# Nanobody variants against a bacterial histidine kinase

Target, a bacterial histidine kinase: MIVEFDRDLQDVLPRYLRGRQEDLGYLQLALTRKDFPSIEKISKRVADTAQKIGMTNLADIAKELVEHSMEHRQEECEAQVVKMRDFLTTVRPKFV

Starting nanobody (numbered sequentially along the chain): QVQLVESGGGLVQAGGSLRLSCAASGRLLSLLNFGWFRQAPGKEREIVGAISSDSRTTYYADSVRGRVTISRDYAQNTVYLQMNSLKPEDTAVYYCAADPFYDLDQPDDESELVYWGQGTQVTVSS

Folding the sequences together gives this model.
Amino acid sequence: MIVEFDRDLQDVLPRYLRGRQEDLGYLQLALTRKDFPSIEKISKRVADTAQKIGMTNLADIAKELVEHSMEHRQEECEAQVVKMRDFLTTVRPKFV
Amino acid sequence: QVQLVESGGGLVQAGGSLRLSCAASGRLLSLLNFGWFRQAPGKEREIVGAISSDSRTTYYADSVRGRVTISRDYAQNTVYLQMNSLKPEDTAVYYCAADPFYDLDQPDDESELVYWGQGTQVTVSS
Repeated sequence: MIVEFDRDLQDVLPRYLRGRQEDLGYLQLALTRKDFPSIEKISKRVADTAQKIGMTNLADIAKELVEHSMEHRQEECEAQVVKMRDFLTTVRPKFV
Repeated sequence: QVQLVESGGGLVQAGGSLRLSCAASGRLLSLLNFGWFRQAPGKEREIVGAISSDSRTTYYADSVRGRVTISRDYAQNTVYLQMNSLKPEDTAVYYCAADPFYDLDQPDDESELVYWGQGTQVTVSS
């Protein structure tokens, strides 16, 4: 998936995406433990940081994950973490 | 891409005040969260305080709470650390650091702070 970003983000975006891969790992672990407080905390941070840099697809995925984690919706959380994984593995940043 | 330059350090008597400045230049300046850190001789670097990119969130370490204020001047791209009621234990090299992703909920975690100034010495005499 090609997503366009401001050229000024070129120096920070690769590092940002690596950090989100680490978050994905923590989310997957929290899912296996049904640790909804951790899912909520991590997903809120992902939503806020993604929004800050204009990565709205990731921000929207994470915002829904926050909502599902607050309601302890295990299956819905699992589905959103899959969407997050799919986005992070397929995103191809294009700087304009 | 971001350069930070601290200034305003020096020698001051206990009970005195200093204002440190951190001048920022480069790209993404409006996105930067800032932290002020200090390192006394023989000790690990520690958080002093932090301010978010929109200035709506601040953090102050317990050791300085009530004595310091962080503020930001967007026109000058400068962040200030106002220190009052200085004590000899405040003697340290003070650093500013910044990054768009620095987490003010974990202000002592330096892992997301990529941009650092050179440091400025503050010496508080008794």

All structures were predicted, and every binding outcome was computed from them rather than measured.

## Candidate 1

The nanobody received L28→R in CDR1 and Y115→V in CDR3. L28 had packed against target D8, L9 and V12, while Y115 grazed V12. Predicted affinity was far lower than for the starting design, which remained the incumbent. No reliable pose emerged, though burying a charge beside L9 and V12 may have been costly.

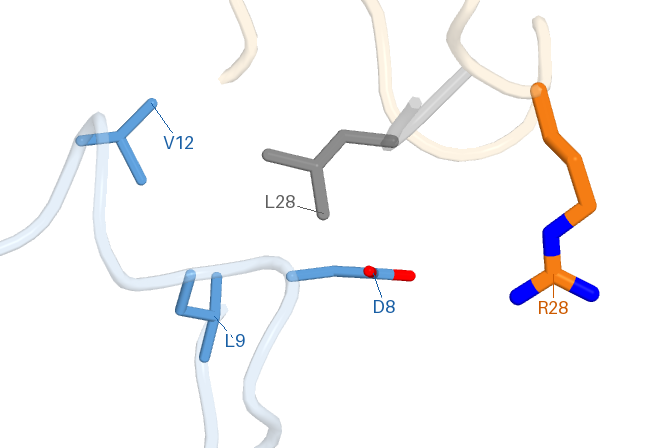
L28→R overlaid on the earlier pose near target D8, L9 and V12 (old side chain gray, new orange, target blue). These views use one predicted model apiece and draw its polar contacts as dashes; some don't hold up in repeat predictions, and the text doesn't count them.

## Candidate 2

F101→Y and E112→Y altered CDR3, where F101 lay against target V12, Y16, T49 and I53 and E112 formed a salt bridge with target R15. The pair was predicted to destabilize the complex greatly. The pose was uncertain, and either the added hydroxyl at 101 or the lost charge could have contributed.

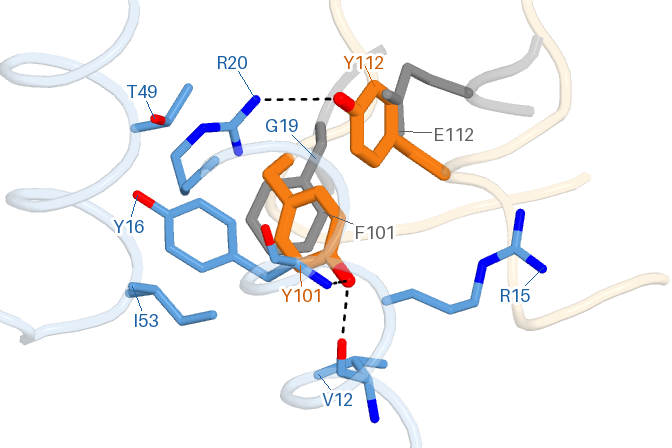
F101→Y and E112→Y with target V12, R15, Y16, T49 and I53.

## Candidate 3

CDR3 took D99→Y, P100→F, F101→M and D103→Q. D99 had paired with target R15, the P100 backbone hydrogen-bonded to K52, F101 covered the V12/Y16/T49/I53 patch, and D103 brushed R45. This was a much poorer predicted binder. It had no dependable pose, perhaps because three adjacent contacts were disturbed at once.

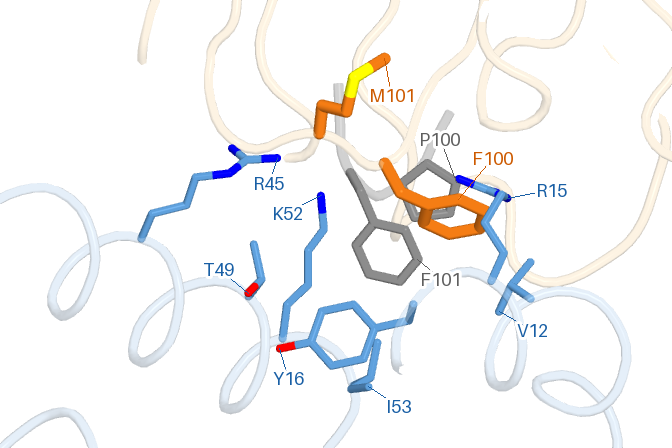
F101→M and P100→F overlaid on the earlier pose near target V12, Y16, T49, K52 and I53.

## Candidate 4

L28→S, N33→F, F101→W and V114→I spanned CDR1 and CDR3. L28 and F101 held their respective patches, N33 hydrogen-bonded to target K52, and V114 rested on target R15. Together the swaps were predicted to impair binding severely. Without a credible pose, no single swap could be blamed, although serine offers little packing and phenylalanine lacks asparagine's hydrogen-bonding group.

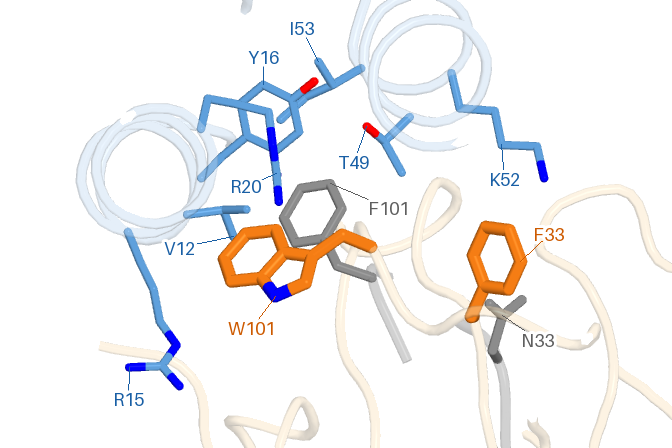
F101→W and N33→F with target V12, Y16, T49, K52 and I53.

## Candidate 5

E112→M alone removed one of the acids paired with target R15. The variant was predicted to bind more weakly. M112 hardly reached R15, and the pose shifted. Binder R27 gained contacts with target D6 and D8, but L28 left V12 and V114 left R15. The salt bridge probably helped position this incumbent.

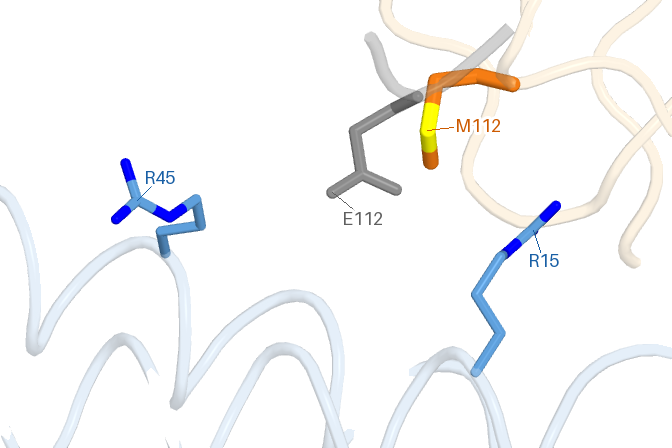
E112→M with target R15 and R45.

## Candidate 6

V114→Y and Y115→S changed CDR3 residues that had, respectively, packed on target R15 and lightly touched V12. Predicted affinity was higher, and this became the incumbent. Y114 still lay against R15, S115 made no persistent contact, and binder R27 now packed on target D8. An aromatic ring may cover arginine better than valine does, but the swaps were not separated.

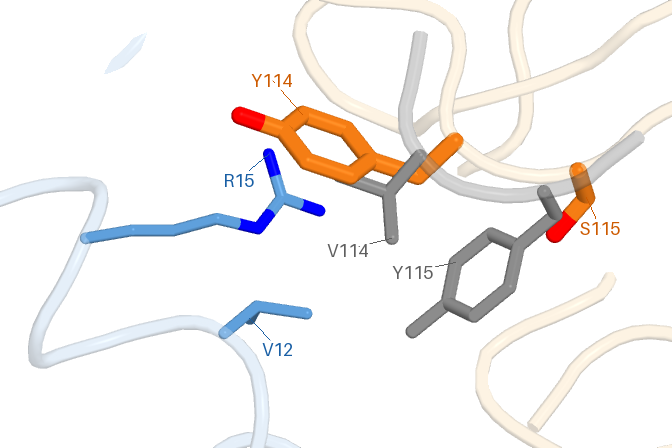
V114→Y and Y115→S with target V12 and R15.

## Candidate 7

L28→I, F101→W, D108→G and S115→Y were combined. L28 had touched target D8, L9 and V12, and F101 had occupied its patch with a backbone hydrogen bond to target R45. D108 and S115 had no lasting contacts. The set was predicted to stabilize the complex, and all four swaps were kept.

In a shifted pose, I28 packed on target D6, D8 and L9. W101 held the patch, reached K52 and hydrogen-bonded to the T49 backbone. Y115 packed on D11 and V12 and hydrogen-bonded to D11, while G108 stayed clear. Binder R27 formed a salt bridge with D6, and the Q1 backbone bonded to D8. These gains apparently outweighed losses that included the salt bridges from binder D103 to R45 and E112 to R15. Tryptophan at 101 was therefore tolerable, despite candidate 4.

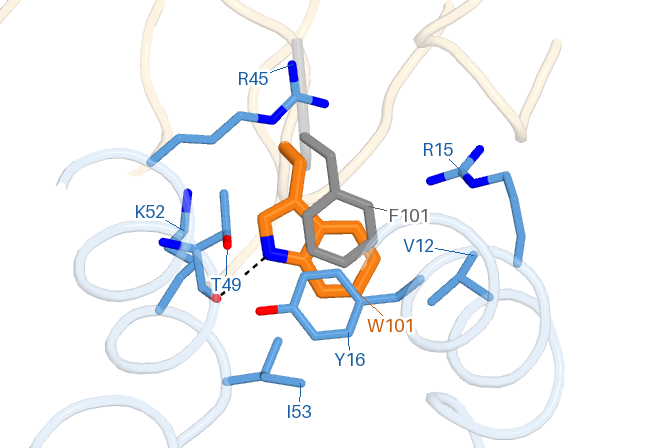
F101→W with target V12, Y16, T49, K52 and I53.

## Candidate 8

R27→G removed a CDR1 side chain that packed and paired with target D6, though it lay near the like-charged R7. Its backbone hydrogen-bonded to target D8. Predicted affinity fell sharply. G27 only skimmed D8, binder I28 lost D8 and L9, and Y115 lost its bond to D11, despite new contacts from binder V2 and L31. Arginine likely anchored the loop on this acidic stretch, whereas glycine loosened it.

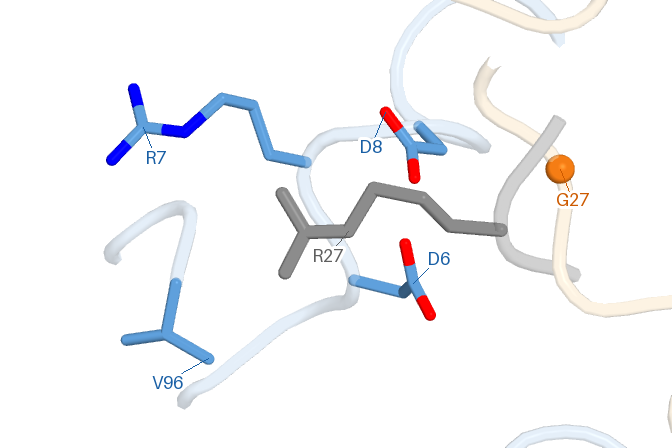
R27→G with target D6, R7, D8 and V96.

## Candidate 9

The swaps were G26→A, D99→S, Y114→N and Y115→N. G26 had grazed target D8, and D99 paired with R15. Both tyrosines now packed on target D11 and V12, with Y115 also bonding to D11. The result was predicted to bind far more weakly. No trustworthy pose was found, plausibly because two rings and a salt bridge went together.

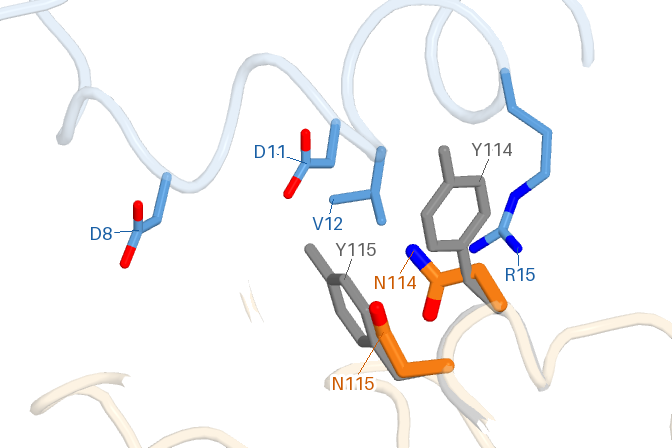
Y114→N and Y115→N overlaid on the earlier pose near target D8, D11, V12 and R15.

## Candidate 10

Y114→W enlarged a ring that rested on target D11 and V12. The swap was predicted to impair binding heavily. W114 packed on R15 instead, and hydrogen bonds from binder Q1, N33 and Y115 to target D8, K52 and D11, respectively, disappeared. The indole was probably too bulky for the tyrosine's place.

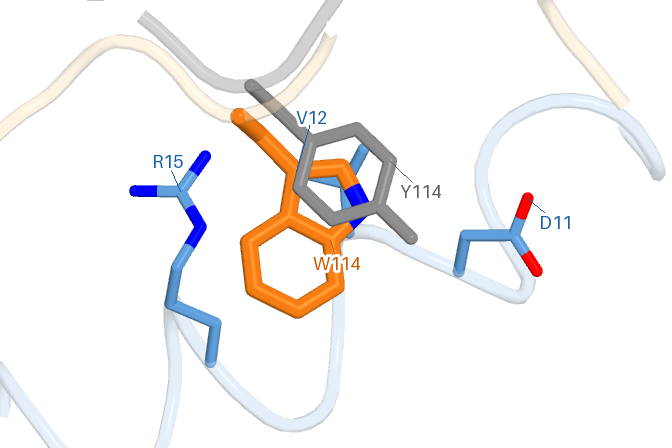
Y114→W with target D11, V12 and R15.

## Candidate 11

L31→F changed a CDR1 residue whose backbone hydrogen-bonded to target K52. It yielded a far poorer predicted binder. F31 kept that bond and added packing on target L9 and I53, so the contacts did not explain the loss.

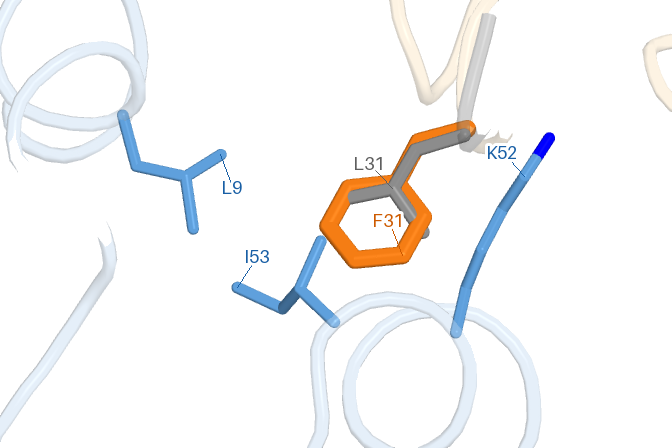
L31→F with target L9, K52 and I53.

## Candidate 12

W101→I replaced the ring that spanned target V12, Y16, T49, K52 and I53 and bonded to the T49 backbone. This was predicted to destabilize the complex markedly. I101 packed only on Y16 and T49, with a backbone hydrogen bond to R45. Isoleucine seemed too small to cover the patch and lacked the indole's hydrogen-bond donor.

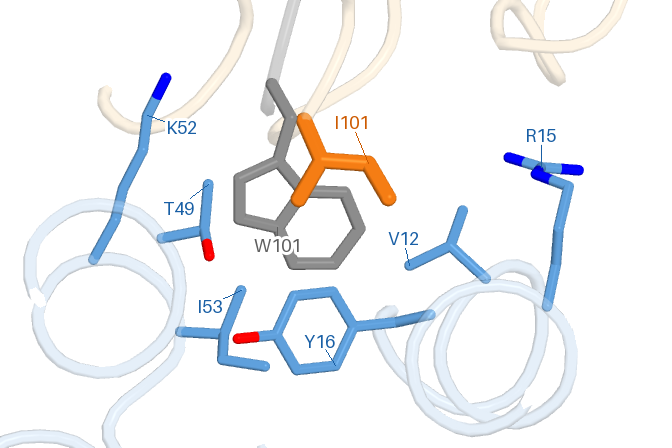
W101→I with target V12, Y16, T49, K52 and I53.

## Candidate 13

I28→L was paired with Y114→F. I28 had contacted target D6, D8 and L9, and Y114 had contacted D11 and V12. Predicted affinity was lower than the incumbent's. F114 retained its packing, but L28 lost D6, as did binder R27. A looser CDR1 fit was a possible cause, though the missing hydroxyl could also have mattered.

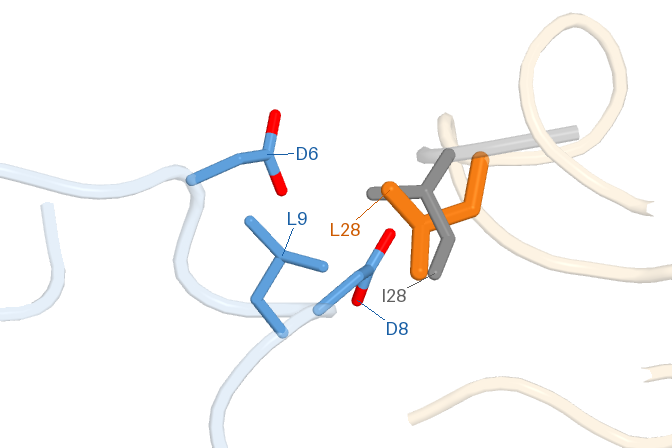
I28→L with target D6, D8 and L9.

## Candidate 14

E110→T altered a CDR3 residue with no sustained target contact. The swap was predicted to improve binding and was carried forward. T110 also stayed off the target, but binder E112 regained its salt bridge with target R15. The effect was presumably indirect, through loop shape or reduced crowding of negative charge.

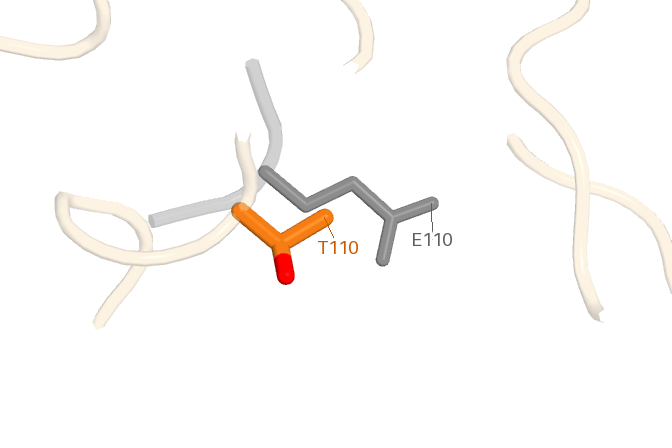
Close-up of E110→T, with no target residue near enough to draw.

## Candidate 15

I28→L was made alone, at the position packing on target D6, D8 and L9. The variant was predicted to bind much more weakly. L28 touched the same three residues, and only binder R27's packing on target R7 was lost. So small a contact change hardly explained the drop, although isoleucine's β-branching may have steadied CDR1.

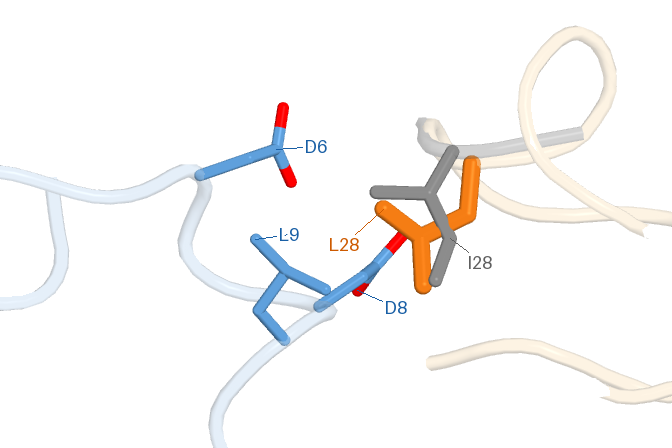
I28→L with target D6, D8 and L9.

## Candidate 16

S53→T in CDR2 accompanied P100→L in CDR3. Both original residues hydrogen-bonded to target K52, P100 through its backbone, and P100 also packed on V12. Predicted affinity was far lower. T53 kept its bond, but L100 lost its own and took over the V12/Y16/T49/I53 patch. In the shifted pose, W101 met target R20 and R45, while binder Q1 and R27 lost contacts with D8 and D6. Leucine may have displaced the tryptophan, though neither swap was tested alone.

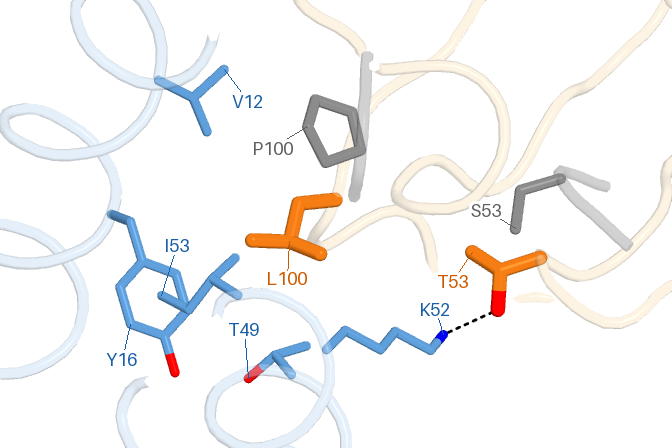
P100→L and S53→T with target V12, Y16, T49, K52 and I53.

## Final design

Candidate 14 was best overall and a far better predicted binder than the start, with a confidently modelled interface. Its net swaps were L28→I, F101→W, D108→G, E110→T and V114→Y.

Final sequence: QVQLVESGGGLVQAGGSLRLSCAASGRILSLLNFGWFRQAPGKEREIVGAISSDSRTTYYADSVRGRVTISRDYAQNTVYLQMNSLKPEDTAVYYCAADPWYDLDQPGDTSELYYWGQGTQVTVSS

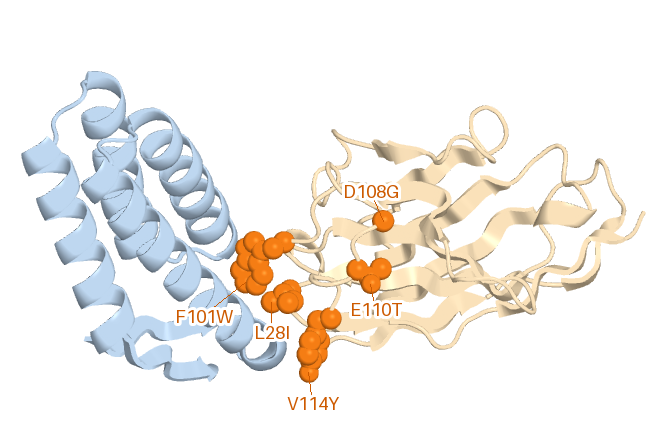
The final complex, with the target pale blue, the binder pale orange and side chains differing from the start as orange spheres.

## What the predictions favored

The predictions favored a large aromatic at binder position 101, with tryptophan covering target V12, Y16, T49 and I53 beside P100. In CDR1, they favored arginine at 27 to pair with target D6, and isoleucine at 28 against D6, D8 and L9. Tyrosines at 114 and 115 suited target D11 and V12, with Y115 supplying hydrogen bonds.

Polar partners completed the modelled interface. Binder D99 and E112 paired with target R15, helped indirectly by threonine at 110. Binder N33, S53 and the backbones of L31 and P100 bonded to target K52.

Single swaps argued against glycine at 27, leucine at 28, phenylalanine at 31, isoleucine at 101, methionine at 112 and tryptophan at 114. Added bulk or extra contacts alone did not ensure higher predicted affinity.